# Redesigning a minibinder against a bacterial heme-binding protein

The target was a heme-binding protein from bacteria.

Target sequence: MTAAEAEARKNNWAVAIAIVDAGANLILFEKIDDTQLGSVNIAIGKAKTALNFKRPTKALEDLVAGGRQVFLALEGITPLQGGLPVVVDGKVIGAVGVSGVMSSQDEQVAQAAVNALQG

Starting binder sequence: SRRKVTRLLVLLPDRTPAEKRAMVAEQLRDWFGEAGEAIAREVEKVPATFTPEEVLRALKKAGVDVEIVPRPGYVELLVRDRAKGDKMIIRFDQ

Modelled complex:
Amino acid sequence: MTAAEAEARKNNWAVAIAIVDAGANLILFEKIDDTQLGSVNIAIGKAKTALNFKRPTKALEDLVAGGRQVFLALEGITPLQGGLPVVVDGKVIGAVGVSGVMSSQDEQVAQAAVNALQG
Amino acid sequence: SRRKVTRLLVLLPDRTPAEKRAMVAEQLRDWFGEAGEAIAREVEKVPATFTPEEVLRALKKAGVDVEIVPRPGYVELLVRDRAKGDKMIIRFDQ
Repeated sequence: MTAAEAEARKNNWAVAIAIVDAGANLILFEKIDDTQLGSVNIAIGKAKTALNFKRPTKALEDLVAGGRQVFLALEGITPLQGGLPVVVDGKVIGAVGVSGVMSSQDEQVAQAAVNALQG
Repeated sequence: SRRKVTRLLVLLPDRTPAEKRAMVAEQLRDWFGEAGEAIAREVEKVPATFTPEEVLRALKKAGVDVEIVPRPGYVELLVRDRAKGDKMIIRFDQ
């Protein structure tokens, strides 16, 4: 959590950061002040989506942008960049979701958290 | 002006007391920096039952500004840093 907070603060970004376990349960959450209220639920959704599909949520975003709109019909999907799975020993043990700034910036913060969790 | 942080740790009911102990100790070390080791060690001494009330007593003994807030379906320990305005919530889900 502290690595993701430090990355956001370095760039003056107000974000919500969510970490879920292998069962998609929220276990850790952090909000920096002035983060938009809608970003809380989006961060959680990105984490769950990255876990359920075992891939960055950008991959799902790209599929939708490329014409695979059927993914929008899936209940509970958040096909927006900023979610990353946490992989240890070839297994997805959880995921991180970030929301509050540009999607690429959200993913940059999420990557800092994943790096700390995998290292 | 420094933006304030709110952190939430969720202790799920399917976690063992030993797992909950480890998760809380880790977050105390992460949250309190240099002071975190002494605070975490005090929490690591809590009896094996690891109830919210036992953790509250250990945190107060370690000098932490903490209060207990019971809610329907869970109990929260509210850890405040009054100087920075930051807070950490340790939630014991049922």

Every structure and outcome here came from computer prediction, and none was measured in an experiment.

## Round 1: Q27H

Gln27, in the binder's first helix, rested against the target's Leu28 and was changed to histidine. Q27H made predicted binding no different, so the starting design remained the current lead. His27 met the same leucine, which suggested that either medium-sized polar side chain could cover this hydrophobic spot.

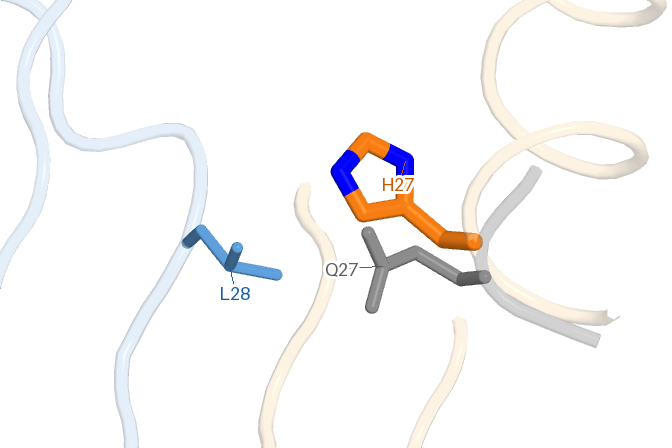
Q27H beside the target's Leu28, with the old side chain in gray, the new one in orange and target residues in blue. Here and below, any dashes link polar atoms that lie close in one sampled model; the description keeps to bonds found in a majority of the models.

## Round 2: R3W

Arg3, in the binder's N-terminal loop, hydrogen-bonded through its backbone to the target's Arg9, bonded to the backbone of the target's Asn12 and leaned on its Ile32. With R3W, predicted affinity fell sharply, and the change was dropped. The variant could not be placed on the target with confidence. A rigid indole probably could not stand in for arginine's long, flexible hydrogen-bond donor.

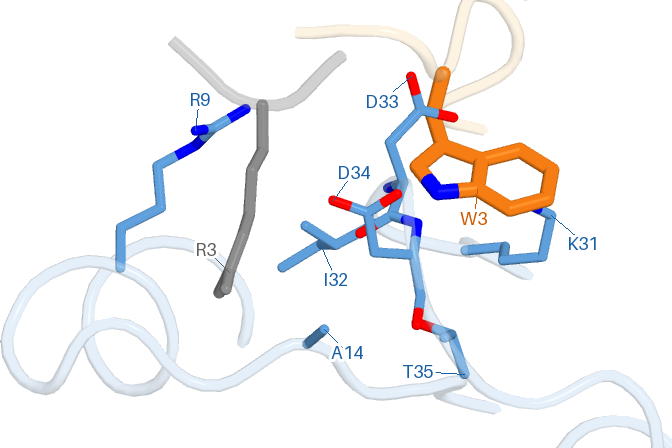
R3W, laid onto the earlier design's pose, among target residues including Arg9, Ile32, Asp33 and Asp34.

## Round 3: K4E

The binder's next loop residue, Lys4, shared a main-chain hydrogen bond with the target's Asp33. K4E was expected to weaken the complex and was not kept. The hydrogen bond survived, and the binder's Arg3 gained a contact with the target's Asn12, but Glu4 now put a negative charge close to Asp33. Repulsion between the two carboxylates was the likely cost.

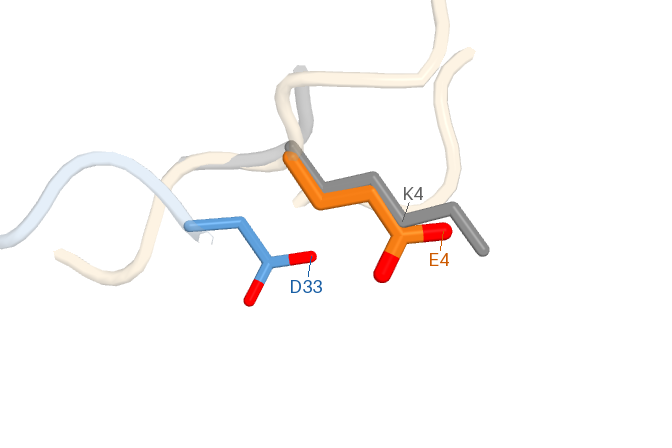
K4E next to the target's Asp33.

## Round 4: R7W

Arg7, on the binder's first strand, lay against the target's Met1, Leu28 and Glu30 and formed salt bridges with its Glu5 and Glu30. Relative to the current lead, R7W gave a much poorer predicted binder and was discarded. No reliable binding mode emerged. Tryptophan offered hydrophobic surface but no charge, so it presumably left both glutamates without their partner.

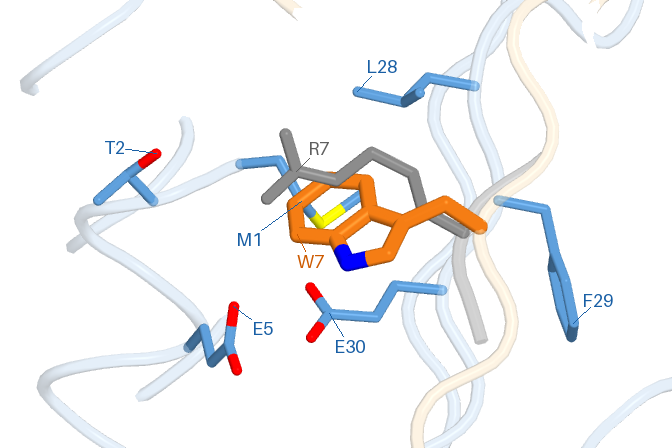
R7W with the target's Met1, Glu5, Leu28 and Glu30 among the residues drawn.

## Round 5: R21L

Arg21, in the binder's first helix, had no consistent contact with the target. R21L made predicted binding stronger, and this variant became the current lead. Leu21 did not engage the target either, although the binder's Val5 now reached the target's Ile32. The contacts at position 21 did not explain the gain, which may have arisen within the binder's own fold.

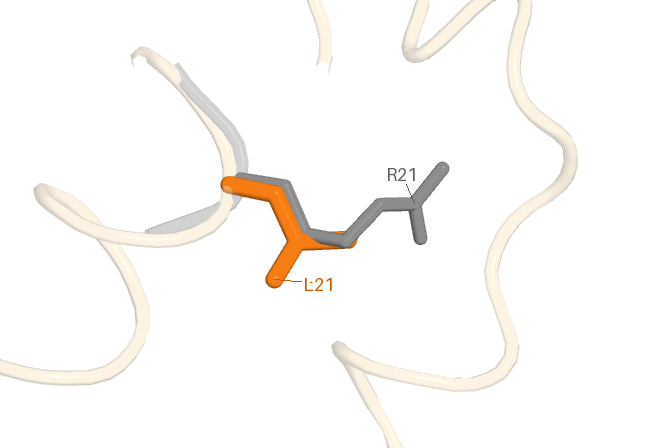
R21L, with no target residue near enough to be drawn.

## Round 6: R7A and L12R

R7A removed the binder side chain that bridged the target's Glu5 and Glu30, while L12R replaced a binder loop leucine that touched the target's Asn25. Modelled affinity worsened greatly, and neither change was retained. The complex had no dependable geometry. Loss of the salt bridges would fit with round 4, but the two changes could not be separated.

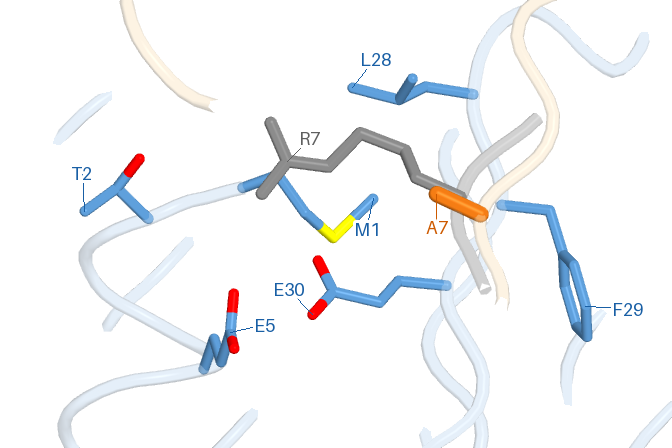
R7A near target residues including Met1, Glu5, Leu28 and Glu30.

## Round 7: D30E

Asp30, in the binder's first helix, hydrogen-bonded to the target's Thr2. D30E was expected to strengthen the complex and joined R21L in the current lead. Glu30 kept the bond, and the binder's Leu12 picked up a contact with the target's Ile27. The extra methylene may have let the side chain reach the threonine with less strain.

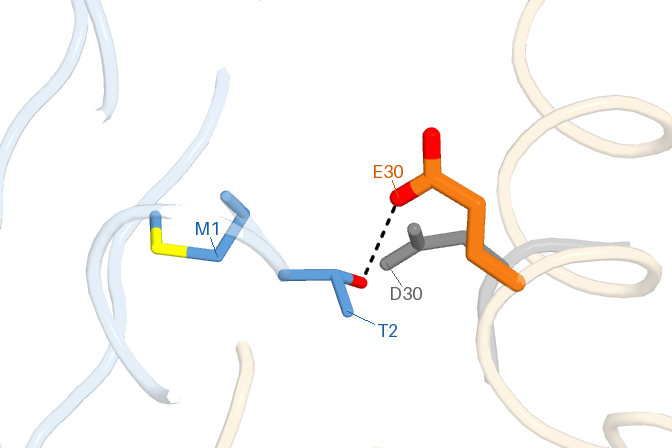
D30E beside the target's Met1 and Thr2.

## Round 8: V10I and V69F

Val10, on the binder's first strand, nestled against the target's Leu26 and Ile27 and paired with the backbone of Ile27. Val69, on the binder's second strand, made no lasting target contact. Together, V10I and V69F gave a better predicted binder than the current lead, and both were carried forward.

Ile10 kept valine's contacts, Phe69 made no steady ones, and the binder's Leu12 lost touch with the target's Ile27. Isoleucine may have filled the hydrophobic patch more fully, or phenylalanine may have firmed up the binder's fold, but neither could be credited alone.

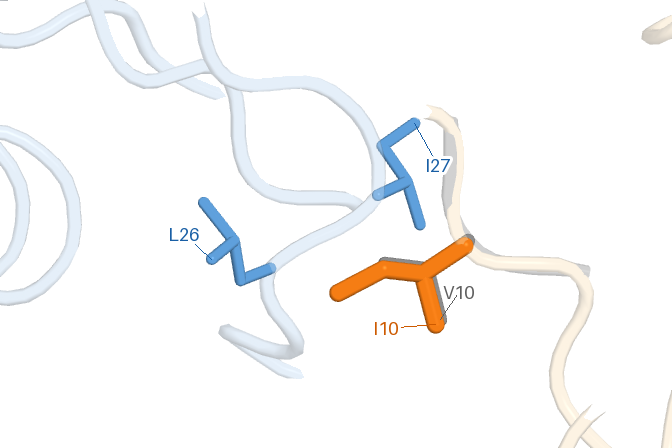
V10I against the target's Leu26 and Ile27.

## Round 9: T6D

Thr6, on the binder's first strand, was hydrogen-bonded backbone to backbone with the target's Lys31. T6D made predicted binding much weaker and was set aside. Asp6 held that bond, but the binder's Arg3 lost its contact with the target's Ala14 and its salt bridge to Asp34, and the binder's Val5 came away from the target's Ile32. Aspartate suits a β-strand far less than threonine does, so it may have unsettled the neighboring residues.

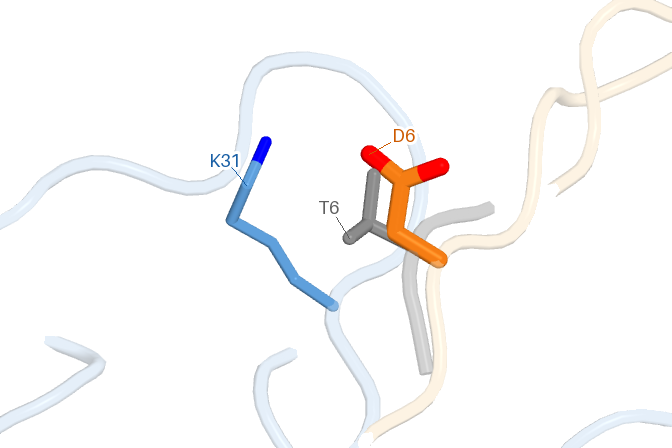
T6D alongside the target's Lys31.

## Round 10: E30Q

E30Q removed the charge from the binder's Glu30, the hydrogen-bond partner of the target's Thr2. Predicted affinity was essentially maintained, and the current lead kept its glutamate. Gln30 made the same bond. Since glutamate and glutamine performed alike and the shorter aspartate had done less well, reach seemed to matter more than charge.

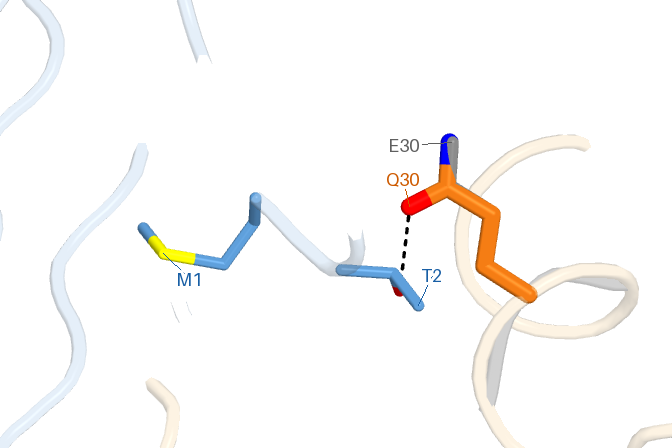
E30Q beside the target's Met1 and Thr2.

## Round 11: L9W

Leu9, on the binder's first strand, sat against the target's Leu28. L9W was expected to weaken the complex severely and was not adopted. The prediction did not settle on a trustworthy arrangement. Tryptophan is hydrophobic too, but its broad ring was probably too large for a space that suited leucine.

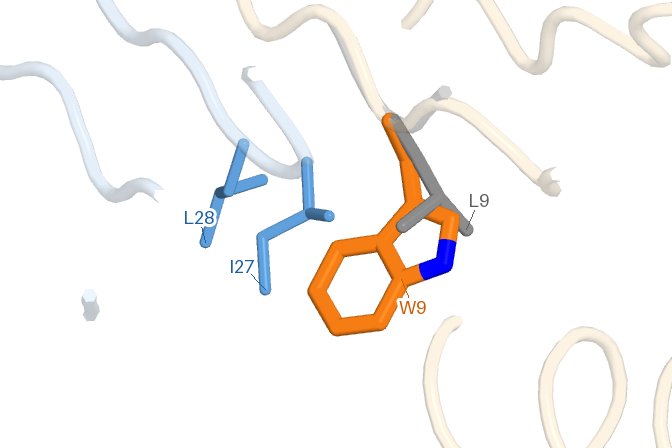
L9W near the target's Ile27 and Leu28.

## Round 12: I10V and M88F

I10V restored valine where the binder's Ile10 touched the target's Leu26 and Ile27. M88F altered a residue on the binder's fourth strand that had no regular target contact. The pair gave a far poorer predicted binder than the current lead, and both were dropped.

Val10 kept its backbone bond and side-chain contact with Ile27 but no longer reached Leu26, while Phe88 stayed out of the interface. Valine had reached Leu26 in earlier designs, so its smaller size need not have been the cause; Phe88 could equally have disturbed the fold.

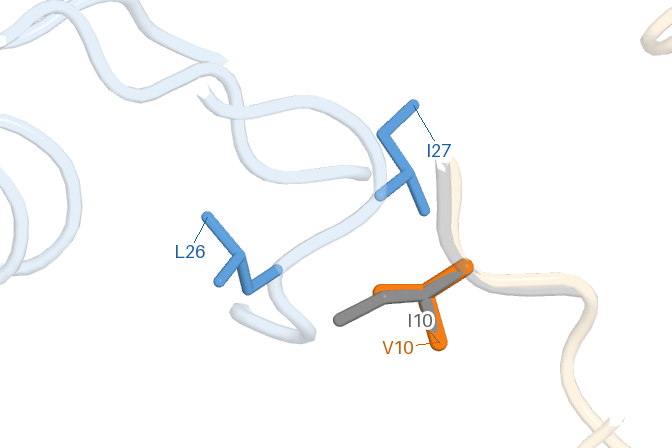
I10V against the target's Leu26 and Ile27.

## Round 13: M23A

Met23, in the binder's first helix, only grazed the target's Ile27. M23A made no appreciable difference to predicted binding, and the current lead stood. Ala23 had no steady target contact, while the binder's Leu12 regained its hold on Ile27. The methionine apparently contributed little, or the leucine made up for its loss.

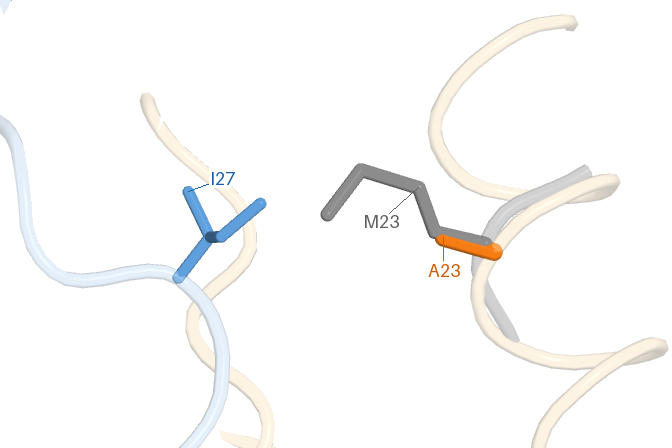
M23A near the target's Ile27.

## Round 14: L9R

L9R put a charged side chain where the binder's Leu9 met the target's Leu28. Computed affinity dropped steeply, and leucine stayed. The variant's position on the target was uncertain, and burying a guanidinium group against a leucine would likely be costly. Taken with round 11, this suggested that the site needed a side chain both nonpolar and modest in size.

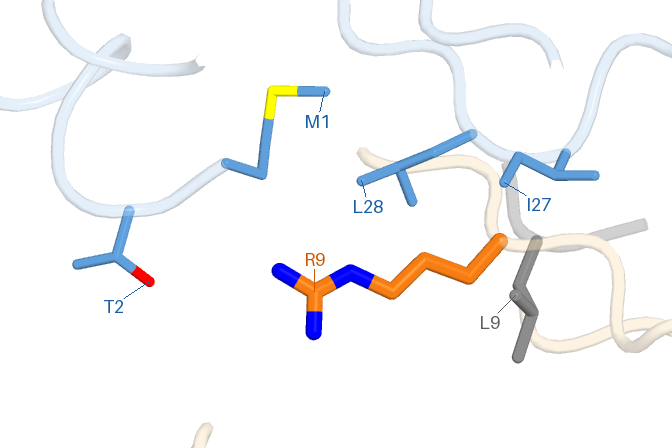
L9R with the target's Met1, Thr2, Ile27 and Leu28.

## Round 15: R3H and L9R

In the current lead, the binder's Arg3 hydrogen-bonded to the target's Arg9 and Asn12, touched its Ala14, Ile32 and Asp33, and formed a salt bridge with its Asp34. R3H was combined with L9R, which again replaced the binder leucine facing the target's Leu28. The pair was expected to weaken the complex greatly and was discarded.

No credible docking was found. Histidine, shorter and mostly neutral, would struggle to reproduce arginine's network, but L9R had been very damaging alone, so the effect of R3H remained unknown.

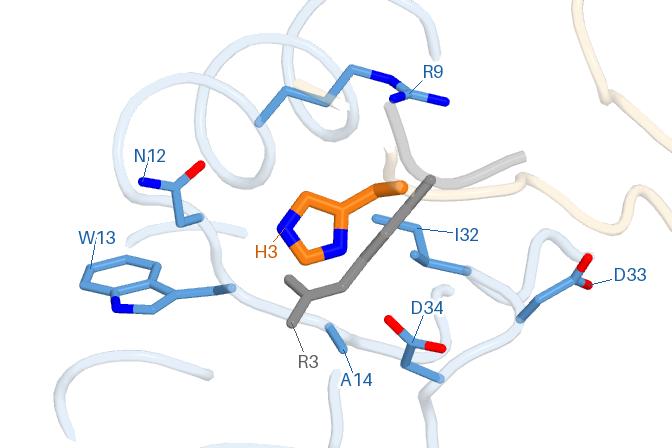
R3H among target residues including Arg9, Asn12, Ala14, Ile32 and Asp34.

## Round 16: I10L

I10L exchanged the binder's Ile10, which lay against the target's Leu26 and Ile27, for its isomer. Relative to the current lead, this gave a much poorer predicted binder, and isoleucine was retained. Leu10 touched the same residues and kept the backbone bond, though the binder's Arg3 lost contact with the target's Asp33.

The contacts hardly accounted for so large a fall. One possibility was that this strand position preferred β-branching, which isoleucine and valine share and leucine lacks.

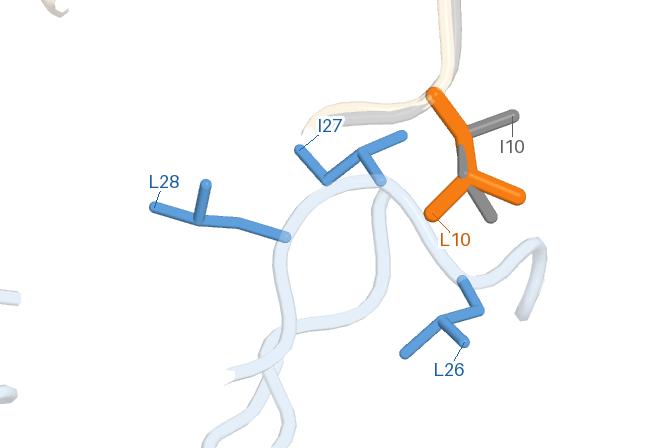
I10L beside the target's Leu26, Ile27 and Leu28.

## Round 17: L12I

The binder's Leu12, in the loop after the first strand, rested on the target's Asn25. L12I left predicted binding about the same and was not carried forward. Ile12 preserved the contact. This loop position seemed indifferent to where the side chain branched, unlike position 10.

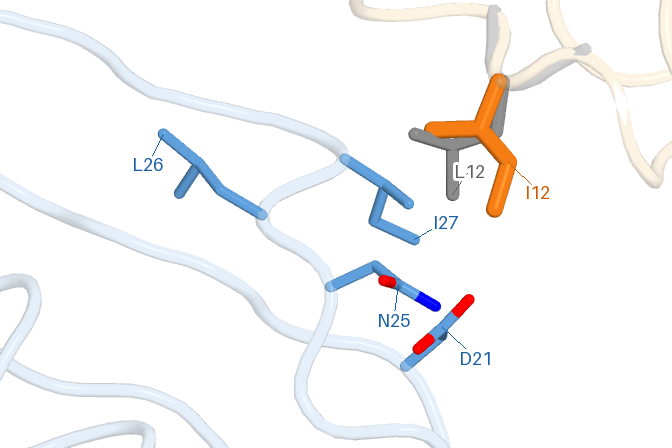
L12I with the target's Asp21, Asn25, Leu26 and Ile27.

## Round 18: R2A

Arg2, in the binder's N-terminal loop, lay against the target's Arg9 despite their shared positive charge. With R2A, predicted affinity worsened markedly, and the current lead was unchanged. Ala2 made no stable target contact. The binder's Arg3 gained a contact with the target's Asn12 but lost Asp33 and the salt bridge to Asp34, while the binder's Glu30 newly touched the target's Met1.

Arginines can stack despite their charge, and Arg2 may have steadied the loop enough to outweigh any repulsion.

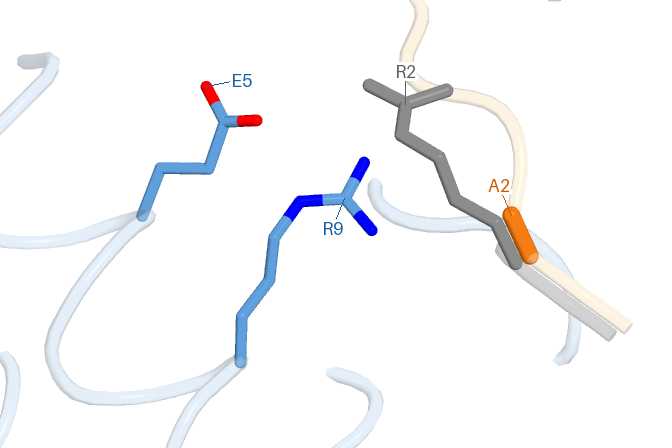
R2A near the target's Glu5 and Arg9.

## The final design

The best design was the one reached in round 8, carrying V10I, R21L, D30E and V69F. It was predicted to bind far better than the starting design, with a confidently modelled interface.

Final binder sequence: SRRKVTRLLILLPDRTPAEKLAMVAEQLREWFGEAGEAIAREVEKVPATFTPEEVLRALKKAGVDVEIFPRPGYVELLVRDRAKGDKMIIRFDQ

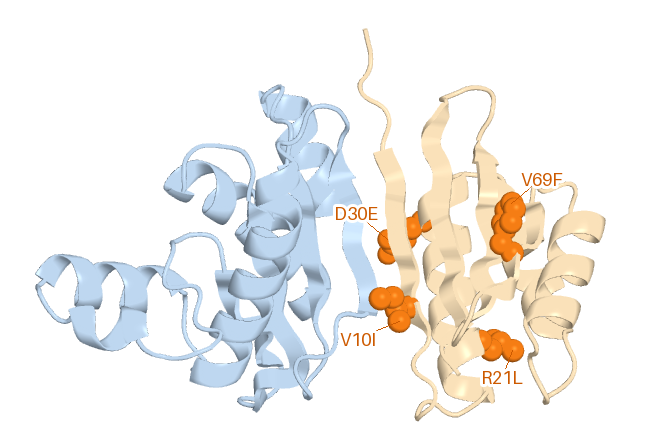
The final complex, with the target in pale blue, the binder in pale orange and the side chains that differ from the start as orange spheres.

## What this target wants from a binder

The predictions favored a binder that paired with the target's strand, through backbone bonds from binder positions 4, 6, 8 and 10 to the target's Asp33, Lys31, Phe29 and Ile27. They preferred threonine to aspartate at position 6 and lysine to glutamate at position 4, arguing against acids along this stretch.

They also favored arginine at binder position 7, facing the target's Glu5 and Glu30, and at position 3, reaching its Asn12 and Asp34. Tryptophan was a poor substitute at both. The binder's Arg2 was worth keeping even beside the target's Arg9. The binder's Val5, against the target's Glu5, Glu30 and Ile32, and its Arg15, bridged to the target's Asp21, were never varied.

Against the target's Leu26, Ile27 and Leu28, the predictions favored closely fitted aliphatic side chains: leucine at binder position 9, avoiding bulk or positive charge, and isoleucine at position 10, avoiding leucine. Binder position 30 did best with the reach of glutamate or glutamine toward the target's Thr2, while positions 12, 23 and 27 tolerated isoleucine, alanine and histidine, respectively. Away from the interface, leucine was favored at position 21, whereas Phe69 was supported only in combination with Ile10.